Designing a minibinder against a DUF424 family protein

The target is a DUF424 family protein from Infirmifilum: MRRIAVKVHTSGQYTLLAMCDEDLLGKEVNHGRVRVKFTEGFFGDNLLDPDSPELDAMLARADSITAFGRTCVERLARTFPSVSEAMIEVGGIPHVQIFKVPFE

The starting binder is an 86-residue miniprotein: DEELEERLIRLIELFMEILQKSGQLEALEGYALESVRARRTDDGEYILRMTFNRNGTRVEFQAVVDSPEIDEDGNVVFSLRELSLQ

A model of the two together, with the target as the first chain:
């Protein structure tokens, strides 16, 4: 079973869900002049099954989602079908960043 | 649509703020976000330019977000296609 690390960040009413594959924790990668660190402080130390109802709820509530890793991206593609076309690679790692804008 | 663009800019501002405060943007240590400007391409994508300033020295990030889709809850969902330091 592959697990993912998750953490919700807030600023006022804005929420950002940070998620990455479990095996990325503790690593760093570079993408041009930008360095991405897979820290527990940003991606959390709470590990979830990608099919868990907790993750479903987090995805539904998040205003934006930062995801790294094949397991995370594959999970997101089930909820946001365009993810497979929008996916990029950061230091060889699959990555998706989603922004949700509520539209009345 | 200008309203949708303004909301996207706001979300990206908050995203960058969280990344910066979390230590995820070492290249921006000491910089403050000065502006975010967006333009829409003919293909419906958004190109965003984010200018950060540290005592008169400026750096620019560019983000490209794909054409949006509508999720089950009616939200307009943007996916980031590119993020680069200029």
């Amino acid at each position: 079973m592959r697990r993912i690390a998750v953490k919700v960040h807030t600023s006022g009413q804005y929420t950002l869900l940070a998620m990455c594959d479990e095996d990325l924790l503790g690593k760093e990668v570079n993408h041009g002049r930008v360095r991405v660190k897979f820290t527990e402080g940003f991606f959390g130390d709470n590990l979830l099954d990608p099919d868990s109802p907790e993750l479903d709820a987090m995805l539904a509530r998040a205003d934006s989602i930062t995801a790294f890793g094949r397991t995370c991206v594959e999970r997101l593609a089930r909820t946001f079908p365009s993810v497979s076309e929008a996916m990029i690679e950061v230091g060889g790692i699959p990555h998706v960043q989603i922004f949700k804008v509520p539209f009345e | 649509d200008e309203e949708l663009e303004e909301r996207l800019i706001r979300l990206i501002e908050l995203f960058m703020e969280i990344l910066q405060k979390s230590g995820q943007l070492e290249a921006l240590e000491g910089y403050a976000l000065e502006s975010v400007r967006a333009r829409r391409t003919d293909d419906g994508e958004y190109i965003l330019r984010m200018t950060f300033n540290r005592n008169g020295t400026r750096v620019e990030f560019q983000a490209v977000v794909d054409s949006p889709e509508i999720d089950e809850d009616g939200n307009v969902v943007f996916s980031l296609r590119e993020l680069s330091l200029q």

Every structure here is a computer model, and every effect on binding is predicted from those models rather than measured.

1. Is R7E+L8M+Q24K a downgrade from the starting design? Yes, a large one is predicted. In the parent, Arg7 and Leu8 of the first helix rest on target Val101, Pro102 and Phe99, while loop residue Gln24 lies against target Phe42. The variant has no reliable pose, so the damage cannot be traced to one edit.

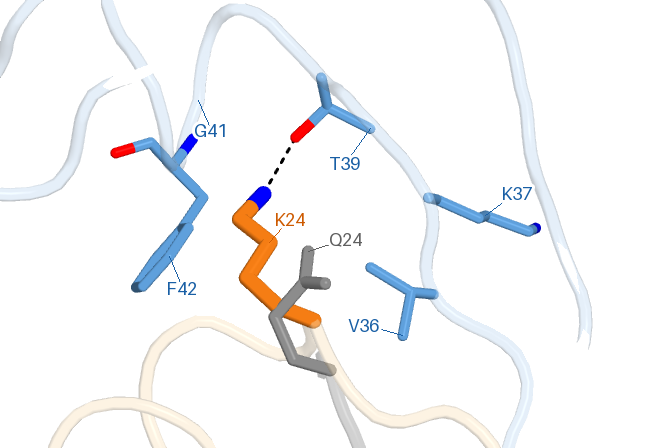
Q24K near target Lys37 and Phe42, with the old side chain in gray, the new one in orange and target residues in blue. Here and below, any dashes link polar atoms that lie close in one sampled model; the description keeps to bonds found in a majority of the models.

2. Is binding preserved with R7N+F61L+L83H? No, it is predicted to fall sharply. Asparagine is probably too short for Arg7's hydrogen bond to the backbone of target Pro102, and leucine offers target Val34 less surface than Phe61 does. Leu83 only grazes target His31. With no trustworthy pose, any of the three could be responsible.

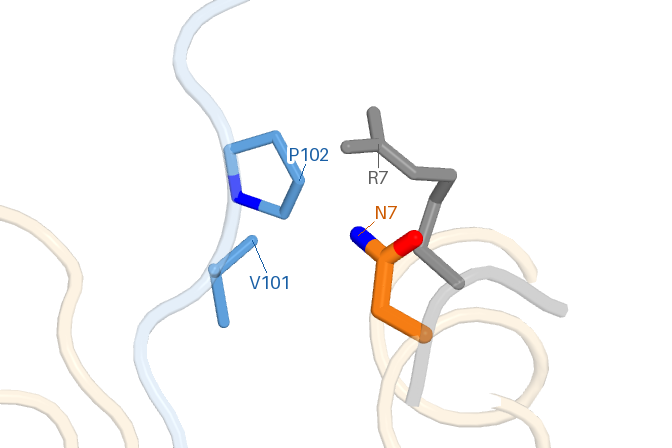
R7N beside target Val101 and Pro102.

3. How does R81L alter recognition of the target? It worsens in the model. Arg81, on the binder's fourth strand, merely brushes target Ala86 and Ile88, yet the variant cannot be placed with confidence. Such faint contacts do not explain the loss.

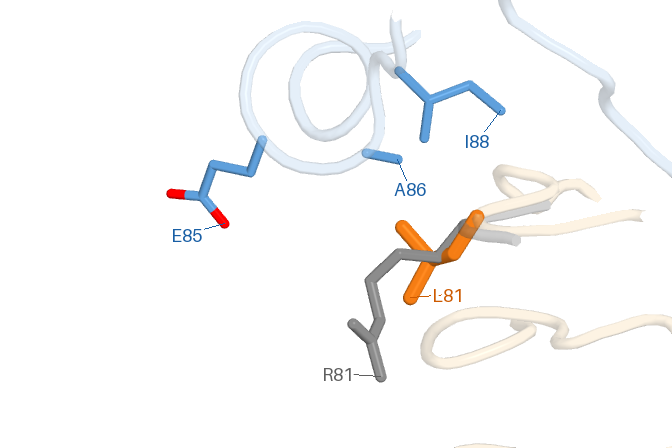
R81L laid onto the parent's pose, near target Glu85, Ala86 and Ile88.

4. What should L85Q do to binding? It is expected to have little effect. Near the end of the fourth strand, glutamine leans on target Arg33 as leucine does, suggesting that a polar side chain can serve here. Binder Gln86 loses its backbone bond to that arginine, while binder Arg7 gains a salt bridge to target Glu104.

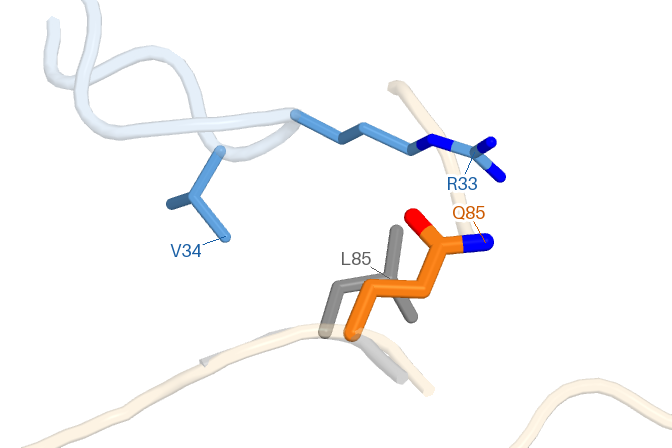
L85Q beside target Arg33 and Val34.

5. Is F15W a step down from the parent? No, it is a predicted upgrade, and it becomes the new parent. Tryptophan keeps this helix position's contacts with target Leu16, Gln97 and Phe99 and adds a hydrogen bond to Gln97. Its ring NH, which phenylalanine lacks, likely suits a patch that mixes greasy and polar groups.

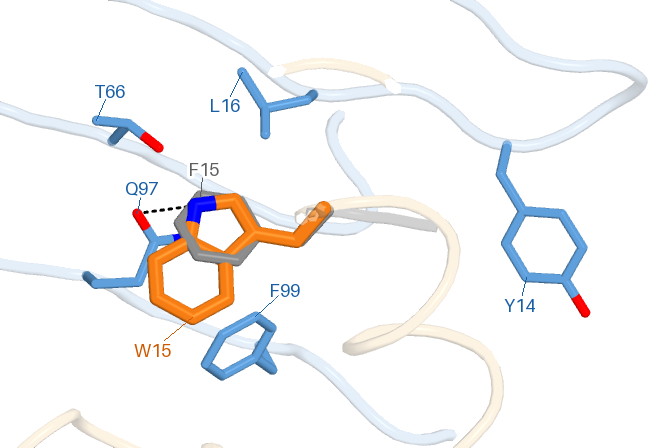
F15W among target Leu16, Gln97 and Phe99.

6. Does binding survive L8V+L19K+E69P? No, the model has it greatly reduced. In the parent, Leu8 covers target Phe99 and Val101, Leu19 meets target Phe42, and Glu69 hydrogen-bonds to target Ser82. The edits shrink one hydrophobic side chain, charge another and put proline in the third strand. Each could hurt, and no dependable pose emerges to separate them.

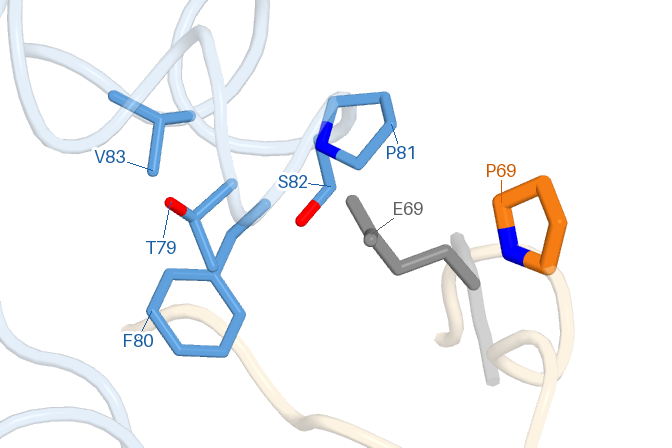
E69P near target Phe80 and Ser82.

7. What does S22N do to recognition? It is predicted to improve it, and the edit is kept. At the end of the first helix, asparagine sits against target Phe42 just as serine does. The larger amide may cover the ring better, but the contacts give no clear reason for the gain.

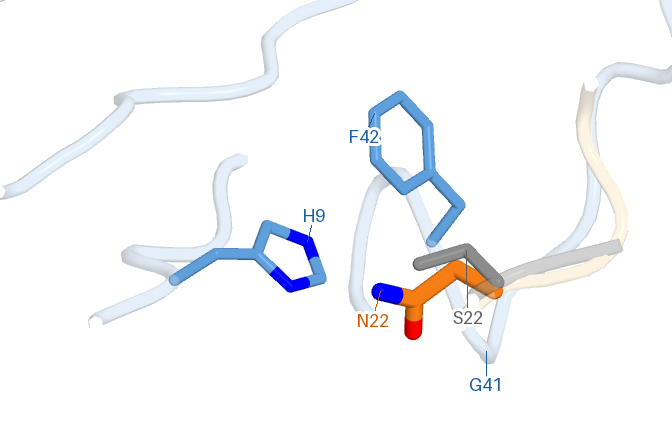
S22N beside target Gly41 and Phe42.

8. What is the expected effect of I18S+Q24M+P68A? Binding should strengthen, and all three edits carry forward. Met24 still bonds to the backbone of target Lys37 and reaches beyond Phe42 to target Phe43 and Phe68, an aromatic cluster that plausibly welcomes a flexible, nonpolar chain. Ser18 keeps target His9 and trades Tyr14 for Phe42, while Ala68 just skims target Ser82. The credit belongs to the set.

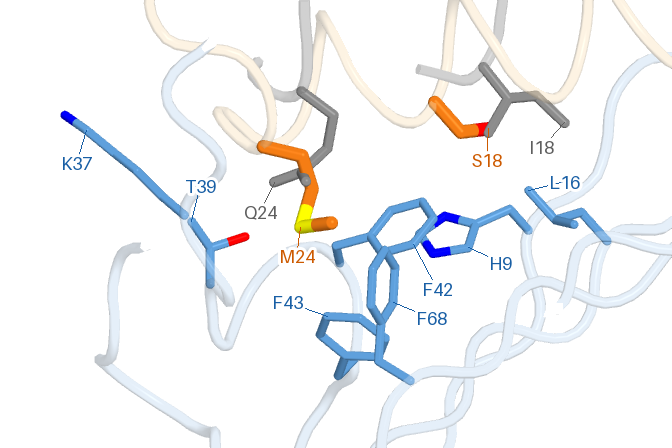
Q24M and I18S with target His9, Phe42, Phe43 and Phe68.

9. Should M24D+V77Y+F78I count as a downgrade? Yes, a steep one by prediction. Asp24 gains hydrogen bonds to target Thr39 but abandons Phe43 and Phe68. Tyr77 touches more of the target than valine does. Ile78 loses target Val101, and its backbone bond moves from target Phe99 to Gln97, hinting that the strand has slipped. The new contacts apparently cannot pay for the losses.

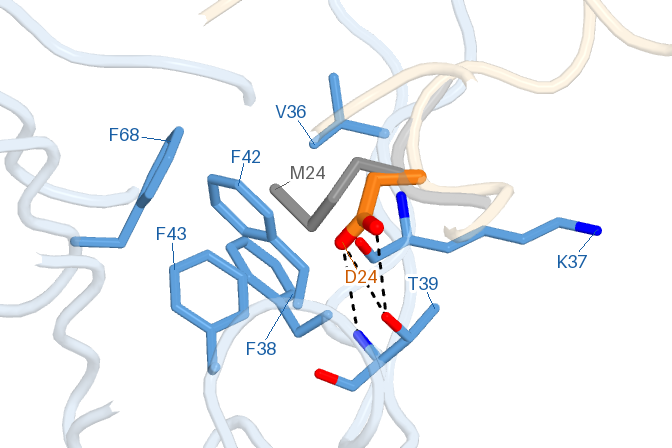
M24D with target Thr39, Phe42, Phe43 and Phe68.

10. Is binding maintained with F61L+E69G+S79N? Yes, it is essentially unchanged in the model, and the parent stays. Leu61 lets go of target Val34, and Gly69 gives up target Phe80 and Ser82. On the fourth strand, Asn79 picks up a hydrogen bond to Ser82 and contact with target Ala86. Either the lost contacts matter little or Asn79 makes up for them.

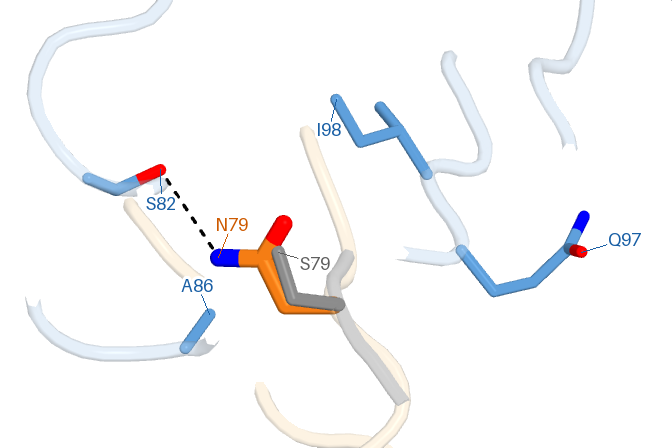
S79N near target Ser82 and Ala86.

11. How does A38I+S79V+L83F change recognition? It improves in the prediction, making this the new parent. Val79 settles against target Ala86, which serine hardly reaches, and valine's branched shape generally suits strands. Phe83 keeps leucine's backbone bond to target His31, and position 38 has no lasting target contact before or after. These two might stabilise the binder itself, but no edit is tested alone.

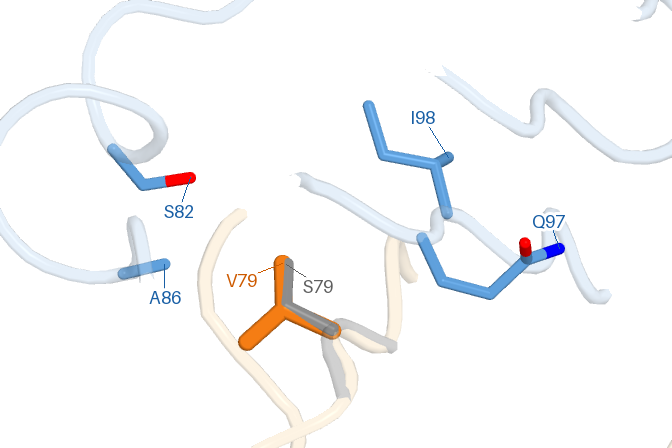
S79V near target Ala86, Gln97 and Ile98.

12. What can we expect from Q86L? No real change in predicted binding, so it is not adopted. The binder's last residue loses its backbone hydrogen bond to target Arg33 and now only grazes it. That bond seems to contribute little, as is common at a flexible chain end.

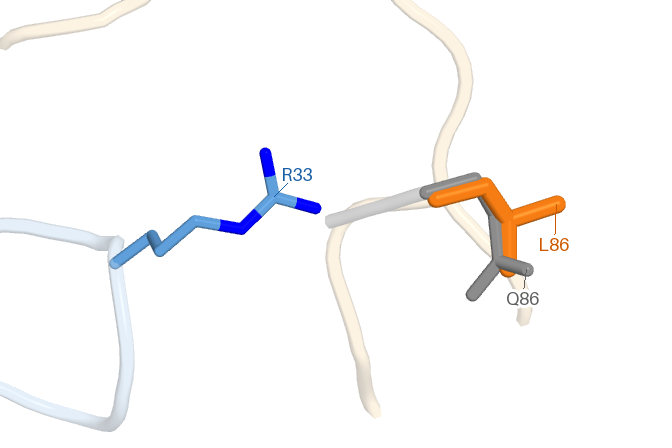
Q86L beside target Arg33.

13. Is R10E+A27E+M50I worse than the parent? No, it is modelled as a sideways move and is not kept. Glu10 retains contact with target Tyr14 and adds a hydrogen bond. Loop residue Glu27 newly reaches target Val34 and the Arg35 backbone, while position 50 stays off the interface. Losses elsewhere, including binder Leu4 against target Val101, may cancel these gains.

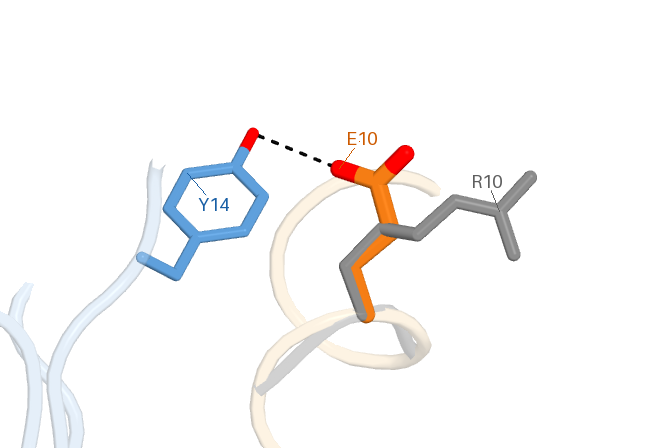
R10E beside target Tyr14.

14. Does binding hold up with L11M+W15N+V65N? No, a large drop is predicted. In the parent, Leu11, Trp15 and third-strand Val65 all press on target Phe99. Two small polar asparagines would strip away much of that hydrophobic cover. This is a likely explanation, though the variant yields no credible pose to check it against.

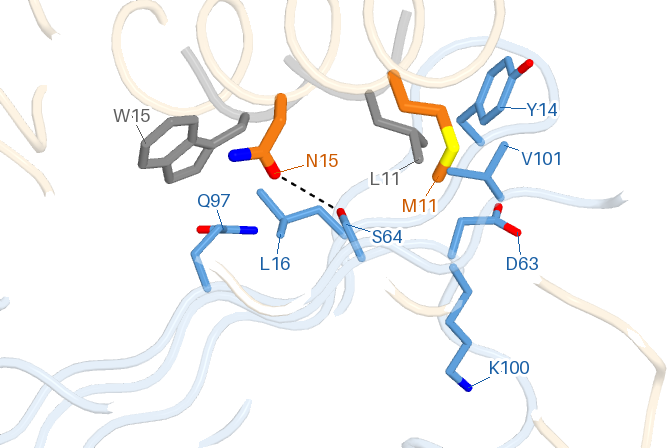
W15N and L11M with target Tyr14, Leu16 and Gln97.

15. How is recognition affected by R7T+L11K+E26K? The model says it worsens. Thr7 keeps only target Val101, losing arginine's contacts with Tyr14 and Pro102 and its salt bridge to target Asp63. Lys26 replaces a salt bridge to target Lys37 with two neighbouring positive charges. Lys11 still covers target Tyr14 and Phe99, so the lost charge pairs are the more obvious suspects.

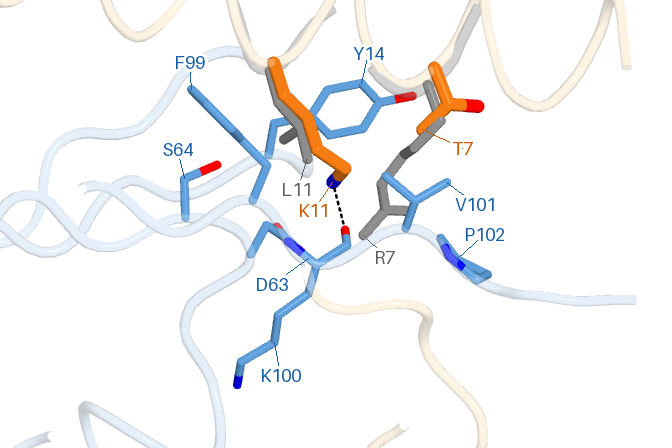
L11K and R7T with target Tyr14, Asp63, Phe99 and Val101.

16. What is D1S+T57D+F78Y likely to do? Predicted binding stays about level, and the parent stands. Positions 1 and 57 make no steady target contact in either form. Tyr78 loses some packing on target Phe99 but keeps the backbone bond to it and the contact with Val101, so another aromatic ring appears acceptable.

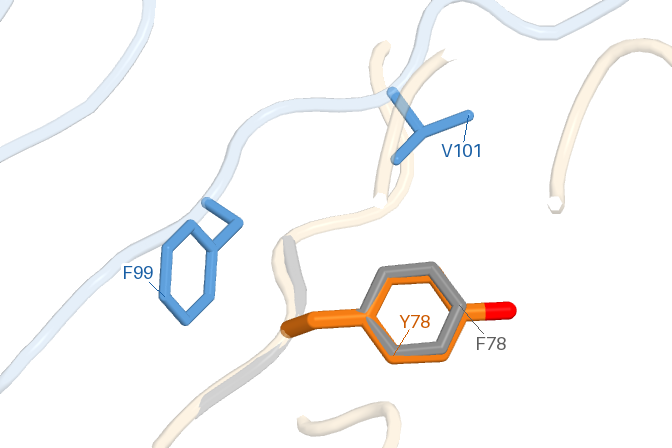
F78Y beside target Phe99 and Val101.

17. Is L11F+L14K+F78N a step backward? Yes, according to the prediction. Phe11 touches more target residues than leucine does, but Lys14 retreats from Leu14's broad footprint, spanning target His9 to Leu16, to just Ser11 and Tyr14. Asn78 keeps the backbone bond to target Phe99 and loses Val101. Reduced hydrophobic packing at 14 and 78 may outweigh the added hydrogen bonds.

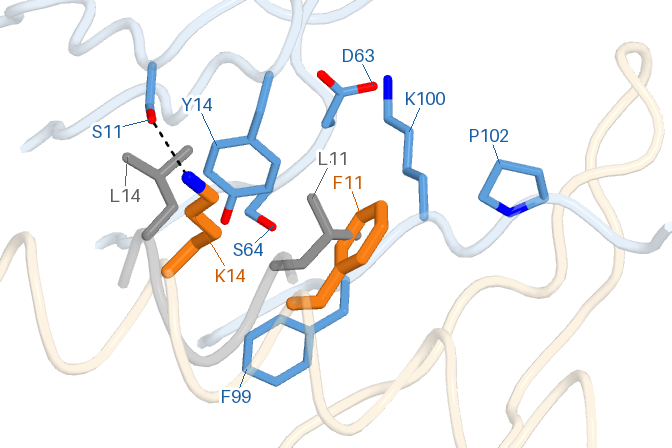
L11F and L14K with target Ser11, Tyr14 and Phe99.

18. Is binding retained with L11E+L19W+G74W? Yes, it is predicted to be roughly equal, and the parent remains. Glu11 leaves target Phe99 and sits near the like charge of target Asp63. Trp19 extends from target Phe42 to Thr66, Phe68 and His95, and Trp74 gains packing and a backbone bond with target Phe103. The tryptophans may be offsetting a cost at position 11.

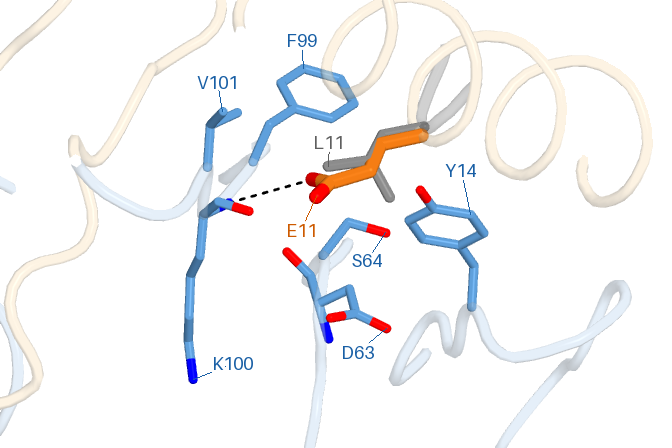
L11E near target Tyr14, Asp63 and Phe99.

The best design comes from round 11. It carries F15W+I18S+S22N+Q24M+A38I+P68A+S79V+L83F, has a confidently modelled interface and is predicted to bind far better than the start.

Its sequence is: DEELEERLIRLIELWMESLQKNGMLEALEGYALESVRIRRTDDGEYILRMTFNRNGTRVEFQAVVDSAEIDEDGNVVFVLREFSLQ

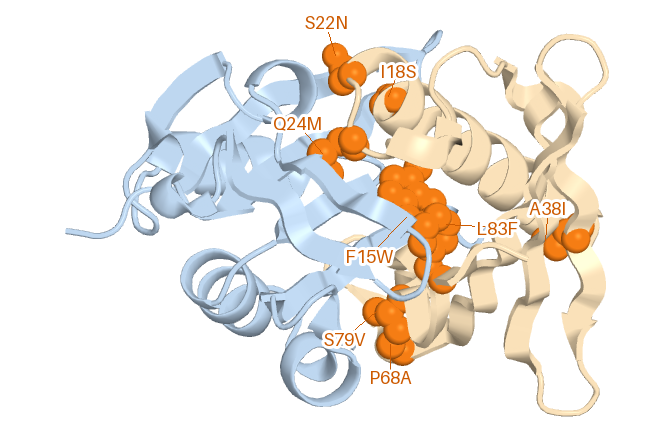
The final complex, with the target in pale blue, the binder in pale orange and side chains that differ from the start as orange spheres.

So what does this target want? The predictions favor a binder that pairs with its strand and covers the neighbouring hydrophobic surface. Binder Val76, Phe78 and Leu80 make backbone bonds to target Val101, Phe99 and Gln97, with an aromatic ring preferred at 78. On the helix, Leu8, Leu11 and Ile12 gather around target Phe99, and Leu14 spreads over the region around target Tyr14. Position 15 does best with tryptophan, which both packs and hydrogen-bonds. It and Asn22 are the only gains shown by single edits.

Around target Phe42, the models favor nonpolar residues at binder positions 19 and 24, with Asn22 alongside. At the edges, they favor Arg7 facing target Asp63, Glu26 facing target Lys37 and a small hydrophobic residue at 79 against target Ala86.

The changes to avoid are replacing Arg7, putting a charge at 24, making 26 positive, shrinking 15 or removing the ring at 78, although each was tried only alongside other edits. Leucine at 81 is predicted to hurt on its own, while positions 85 and 86 appear forgiving.